The target, a putative restriction endonuclease domain from Kitasatospora: MNATVSEDPCLTADFLALEAPEGYRAELVAGEIVLSPPQDGDHEAMIGRVLQQVLRAEPEFDYGPHKGLVVPGGRYIPDGTFTEYGAMRGQPGWWEPSGVVLVMEVTSRLPVREHELKRPGYALAGIPLYLVLDRGERTAVLYGRPVRGDYTLTTTARAGAPLPLPAPFGFELDTADLFA

The starting design, a 71-residue minibinder: EREREREREREKYFPARDAYTGALVLLRLTVTDHPDGRVTVKVEILDPDDDDRDRPFRISPDEFRPALRRR

Backbone model:
């Protein structure tokens, strides 16, 4: 089955015509428009704790909060995008990513499957590392080695256990303070 | 020079689905047809219990695309 059955050529135009309610973000995920509400402080604090550790280890990386990305089959807004220095400069609001090192998603408190539905698009875009902070399960999951729409490497750490981040990071993410 | 000639606004009502429960929530879409042929859509959520929502909504484009293309 080719992608044209699940993907309407006009779908992107319909998506781009839509203006989300104030404070909401709109994404195009798995053939549907997803409207996400404003994030709570715990969500934002988790993002900040990861950012703090990453930039301490790799101060040359750039970071984009909620940067719009054009990926195969979708338009995603990850909670955090880490890139090589300068990769986002001059790029449009919806950006076909290049030089992205890692994208991060923090889930809602209740289990929703949006991060799972986004995984193939991130992999097809060749984004080498995809980090999911699952608030419901209190786990950090790292997907790596993207191959043909799948990540072939998965590393999981429960809250409190370190999560190894491979090259180019080369350090263990401390999860003890993320979920509490 | 043309004051109101080609710009038109119309309202449509469509369901969205809570991404966790699947429950339907009503949306009000304000569709604007601009003189240059662009269509823009402003979305309002008509569920007053949503103030504390931390879960997304899903909308199938198949359900609202015909309304977007009306005039």

The site centred on a target strand running from Glu32 to Ser36, a helix carrying Leu11, Asp14 and Ala17, and the loop from Leu18 to Tyr24. The binder's fourth strand paired with that target strand, its third strand hydrogen-bonded to the backbone of Ala17 and Glu19, and its helix lay against the target's. A binder loop also reached the target's Leu110 and Pro111.

All structures and changes in binding described here were computed, not measured. Each variant was compared with its parent, the best design up to that point, and mutations always refer to the binder.

## Variant 1: L27Y and I45V

L27Y with I45V made a far poorer predicted binder. In the parent, Leu27 had only grazed the target's Leu35, while Ile45 rested on the target's Pro21 and Tyr24. The variant had no reliable docked position, so its contacts could not say which mutation was responsible.

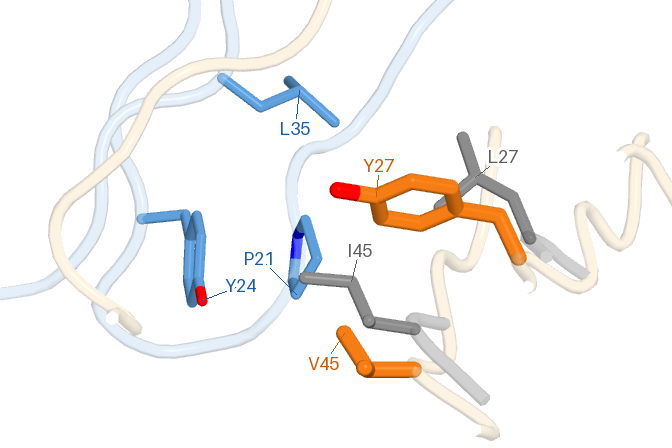
L27Y and I45V overlaid on the parent's pose near Pro21, Tyr24 and Leu35, with old side chains gray, new ones orange and target residues blue. Only one of the repeated predictions is pictured each time, with dashes for its possible hydrogen bonds; only those that persist from model to model count as bonds in the text.

## Variant 2: P61M

P61M gave a better predicted binder and became the parent. Pro61, in the binder's helix, had touched the target's Leu11, Gly31 and Glu32. Methionine left Glu32 but added Asp14, Phe15, Leu28 and Ile33, plus a backbone hydrogen bond to Gly31. Its long, flexible side chain probably suited this largely hydrophobic pocket, and unlike proline it has a backbone NH to donate. The binder's Arg17 lost a salt bridge to Glu32 along the way.

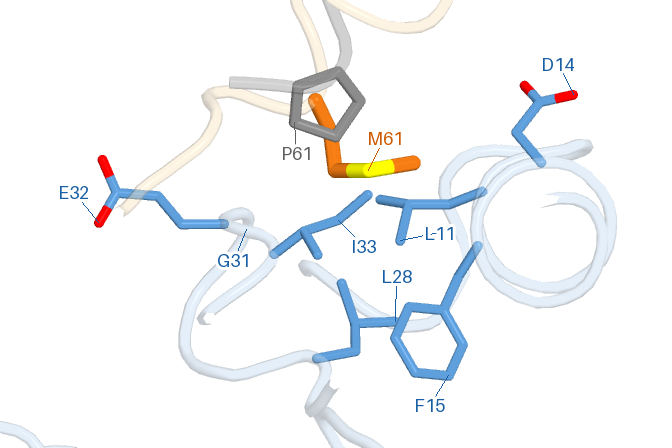
P61M among the target's Leu11, Phe15, Leu28, Gly31 and Ile33.

## Variant 3: Y20A

With Y20A, the design was a much poorer predicted binder. Tyr20, in a binder loop, had covered the target's Leu110 and Pro111, whereas alanine reached only Leu110. The binder's Asp54 and Pro56 also lost contacts with the target's Arg109 and Val34, suggesting that the large side chain helped seat this whole side.

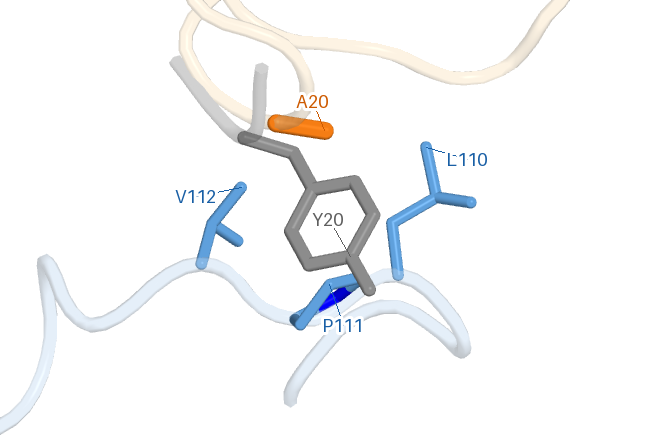
Y20A beside the target's Leu110, Pro111 and Val112.

## Variant 4: V41R and I59M

Combining V41R and I59M produced a far poorer predicted binder. Both positions had made backbone hydrogen bonds, Val41 to the target's Ala17 and Glu19, and Ile59 to its Ile33. No dependable pose emerged. Branched residues like valine and isoleucine favor strands, so replacing both may have unsettled the pairing.

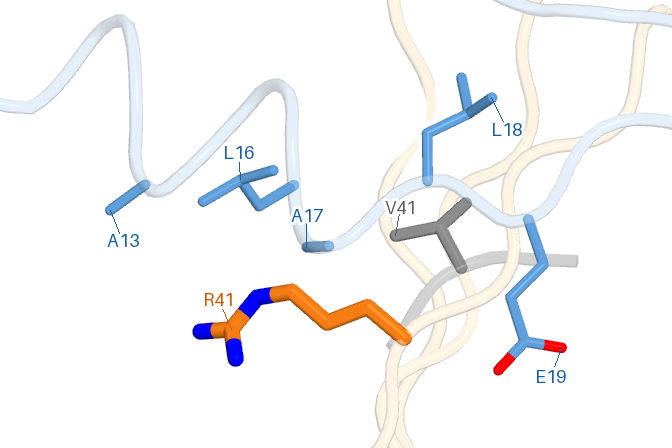
V41R overlaid on the parent's pose near the target's Ala17, Leu18 and Glu19.

## Variant 5: F57H

F57H was a poorer predicted binder. Phe57, on the binder's fourth strand, had packed against the target's Tyr24 and Leu35. Histidine kept the backbone hydrogen bond to Leu35 but lost both packing contacts, probably because its smaller, more polar ring was a weak match for that nonpolar surface.

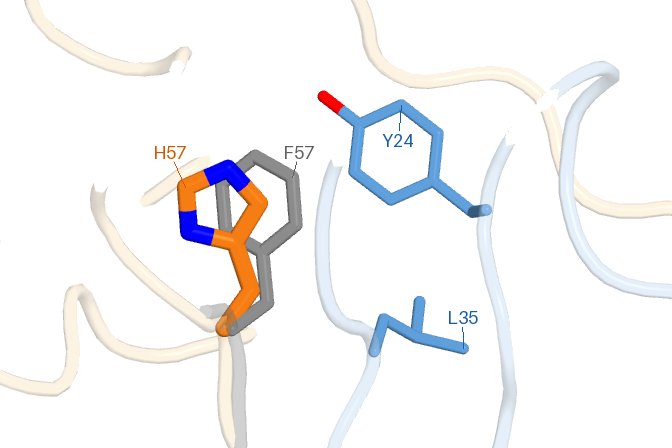
F57H next to the target's Tyr24 and Leu35.

## Variant 6: Y20F and I59V

Y20F and I59V together yielded a much poorer predicted binder. The contacts did not explain it: Phe20 still lay on the target's Leu110 and Pro111, and Val59 still hydrogen-bonded to the backbone of its Ile33. The missing hydroxyl, the shorter strand residue or both could have mattered.

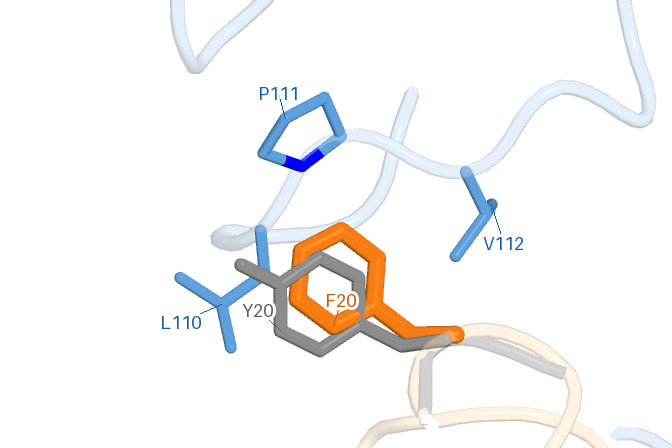
Y20F beside the target's Leu110, Pro111 and Val112.

## Variant 7: K42I and L68Q

A far poorer predicted binder came from K42I with L68Q. Lys42, on the third strand, had only brushed the target's Glu19, and Leu68, in the helix, had leaned on the target's Asp14. The pair removed a positive charge near an acidic residue and made a packing residue polar, but without a trustworthy pose the cause stayed open.

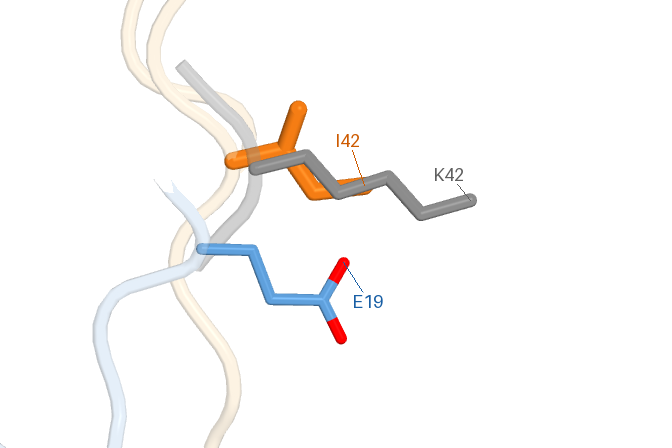
K42I near the target's Glu19.

## Variant 8: I45V

I45V alone was neither a better nor a poorer predicted binder to any real degree, and was not kept. The shorter valine held on to the target's Pro21 and let go of Tyr24. This tolerance pointed to L27Y, or the combination, as the trouble in variant 1, although the parent had since gained Met61.

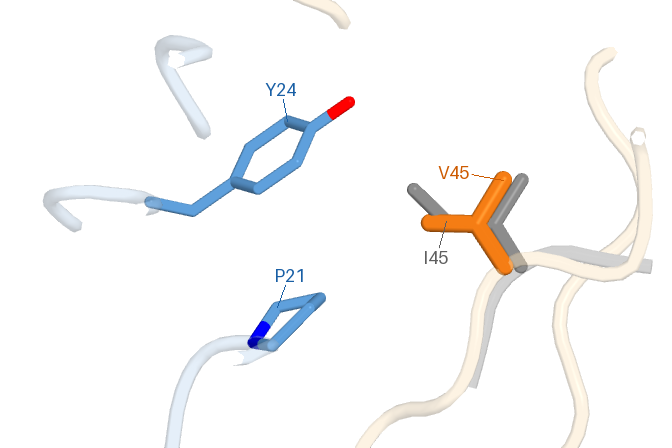
I45V against the target's Pro21 and Tyr24.

## Variant 9: P56T and R58L

P56T plus R58L made a better predicted binder, and both were carried forward. Pro56 had sat on the target's Val34 and Ser36, which threonine only skimmed. Arg58, on the fourth strand, had formed salt bridges with the target's Glu32 and Glu114; leucine gave these up and packed against Val34. The binder's Arg55 also came off the target's Leu110. Nonpolar contact may have been worth more here than the charge pairs, or threonine may have eased the backbone into the strand; neither mutation was tried alone.

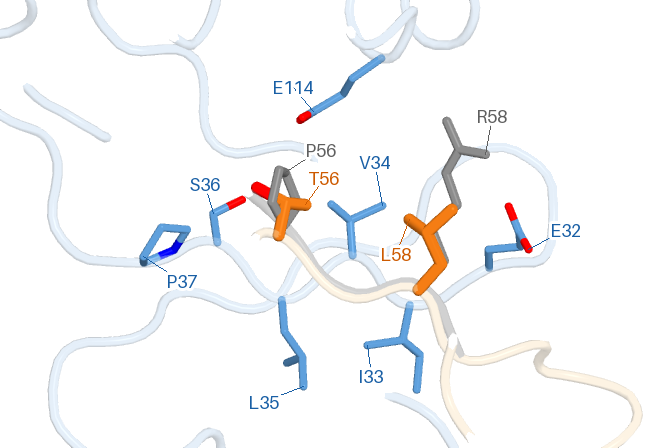
P56T and R58L along the target's Glu32 to Pro37, with Glu114 nearby.

## Variant 10: V43L and R55W

The variant carrying V43L and R55W was a far poorer predicted binder. Leu43 kept valine's contacts with the target's Leu18, Glu19 and Pro21 and added Leu35. In the loop, Trp55 stayed as loosely associated with the target's Tyr24, Leu35 and Pro37 as arginine had been. Nothing in these contacts accounted for the drop.

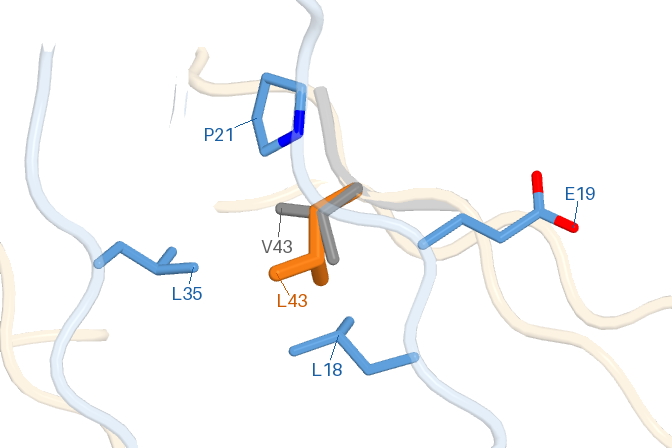
V43L among the target's Leu18, Glu19, Pro21 and Leu35.

## Variant 11: F64Y and R65H

Two helix mutations, F64Y and R65H, gave a better predicted binder that took over as parent. Tyr64 preserved phenylalanine's packing on the target's Leu18 and Ile33, and added both packing and a backbone-directed hydrogen bond at the target's Asp14. His65 traded arginine's salt bridges to Asp8 and Asp14 for a hydrogen bond to Asp14, staying on Leu11 but leaving Cys10.

The binder's Arg69 picked up a salt bridge to Asp14, while its Met61 lost touch with Asp14 and Phe15. The new polar network around Asp14 plausibly helped, though the credit could not be divided between the mutations.

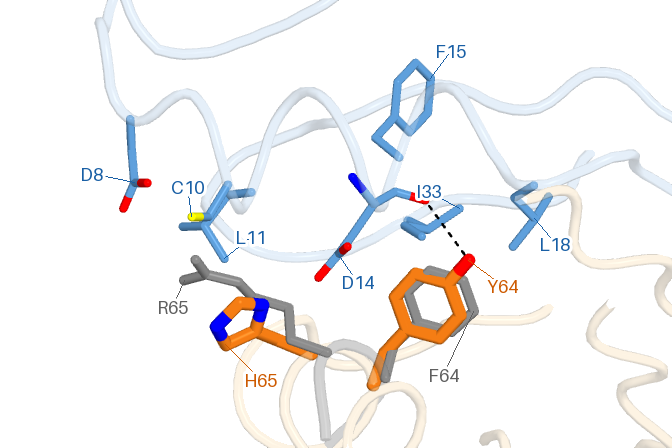
F64Y and R65H around the target's Leu11, Asp14, Leu18 and Ile33.

## Variant 12: V43L and R55M

Pairing V43L with R55M resulted in a poorer predicted binder. Met55 gained a hydrogen bond involving the backbone with the target's Tyr24. Leu43 again reached the target's Leu35, but its backbone bond to Glu19 disappeared, and the binder's Ile59 stopped packing on Leu35. Leucine may have crowded the strand pairing, though both V43L variants also lacked Arg55.

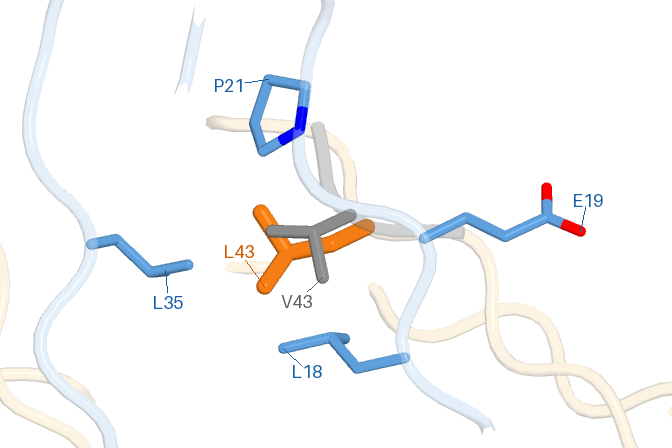
V43L with the target's Leu18, Glu19, Pro21 and Leu35.

## Variant 13: R55E

On its own, R55E made a much poorer predicted binder. Arg55 had hardly touched the target's Tyr24, Leu35 and Pro37, yet with glutamate there was no credible pose. The target is acidic and neighbouring Asp54 on the binder was already negative, so the positive charge may have mattered at a distance. That would also fit the tryptophan and methionine variants.

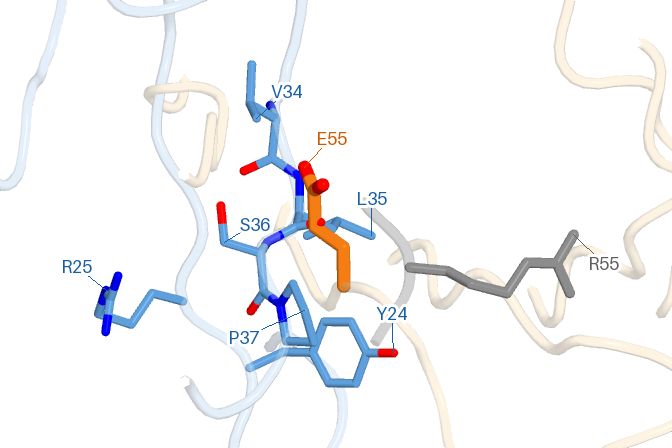
R55E overlaid on the parent's pose near the target's Tyr24, Leu35 and Pro37.

## Variant 14: R55E and S60P

R55E with S60P was also a far poorer predicted binder. Ser60, on the fourth strand, had made only glancing contact with the target's Gly31 and Glu32. Again no pose could be trusted, and since R55E had done that by itself, proline's effect was unreadable.

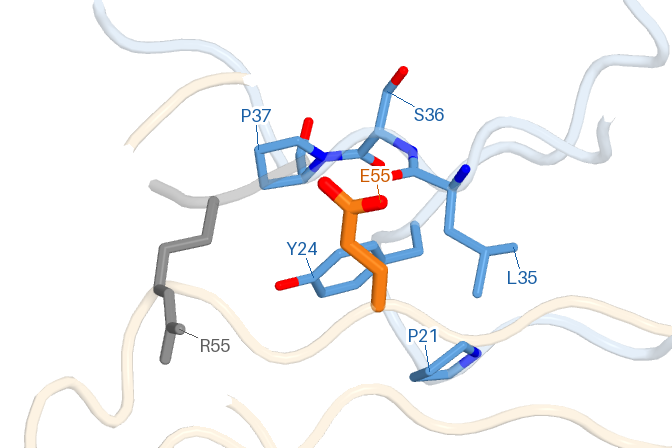
R55E overlaid on the parent's pose near the target's Pro21, Tyr24, Leu35 and Pro37.

## Variant 15: V41I

V41I left the design a poorer predicted binder. Isoleucine retained the backbone bonds to the target's Ala17 and Glu19 and extended its packing from Ala17 to Asp14. A few contacts appeared elsewhere, but the binder's Met61 lost the target's Leu11 and Leu28. The extra carbon may have shifted the binder enough to loosen methionine in its pocket.

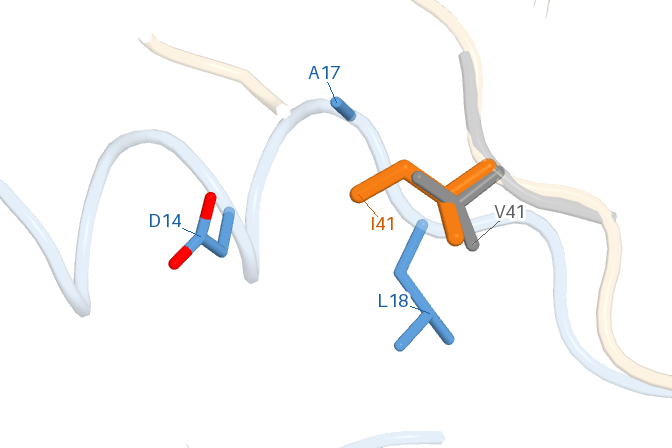
V41I beside the target's Asp14, Ala17 and Leu18.

## Variant 16: A16G and D54E

A16G with D54E was about as good a predicted binder as the parent, which stayed in place. Position 16, on the first strand, had no lasting target contact with either residue. Asp54 had packed on the target's Pro37, while glutamate only grazed Pro37 and Tyr24. Both positions seemed peripheral.

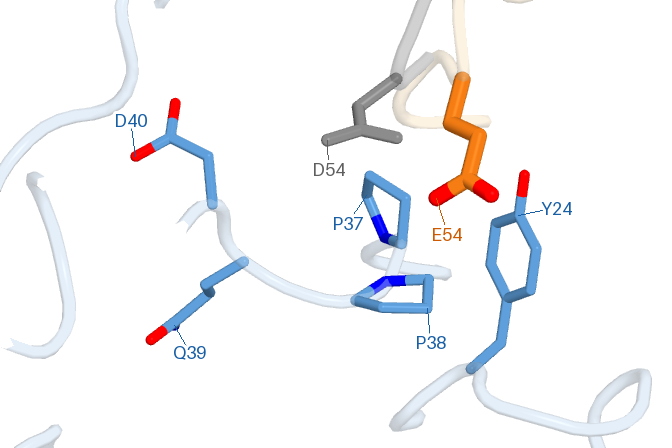
D54E near the target's Tyr24, Pro37 and Asp40.

## The final design

The best design was variant 11, carrying P56T, R58L, P61M, F64Y and R65H. It was a far better predicted binder than the start, with a confidently modelled interface.

Its sequence: EREREREREREKYFPARDAYTGALVLLRLTVTDHPDGRVTVKVEILDPDDDDRDRTFLISMDEYHPALRRR

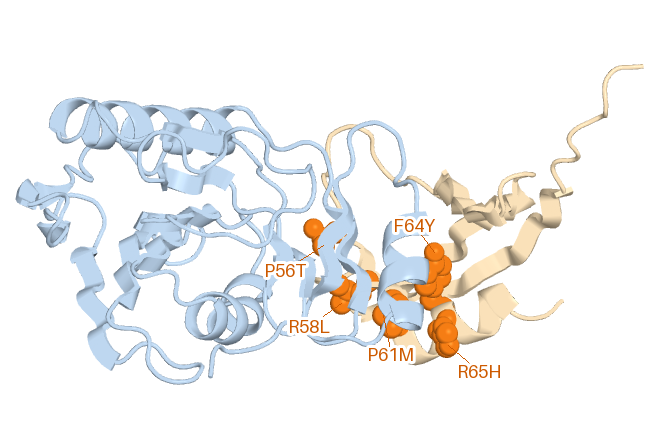
The final complex, with the target pale blue, the binder pale orange and side chains that differ from the start as orange spheres.

## What this target wants

The predictions favored a binder anchored by backbone hydrogen bonds, from its Val41 and Val43 to the target's Ala17 and Glu19, and from its Phe57 and Ile59 to the target's Leu35 and Ile33. Around these they favored nonpolar packing: methionine at binder position 61 in the pocket by Leu11, Leu28 and Ile33, phenylalanine at 57 against Tyr24, and tyrosine at 20 over Leu110 and Pro111. Position 45 accepted isoleucine or valine.

Two preferences emerged only as pairs: Thr56 with Leu58 along the target's strand, and Tyr64 with His65 as hydrogen-bonding partners for the target's Asp14.

The predictions disfavored alanine at binder position 20, histidine at 57, anything tried that was larger than valine at 41, and glutamate at 55. Every variant that replaced Arg55 fared worse despite its sparse contacts, while some that added contacts, including both with Leu43, were still poorer predicted binders.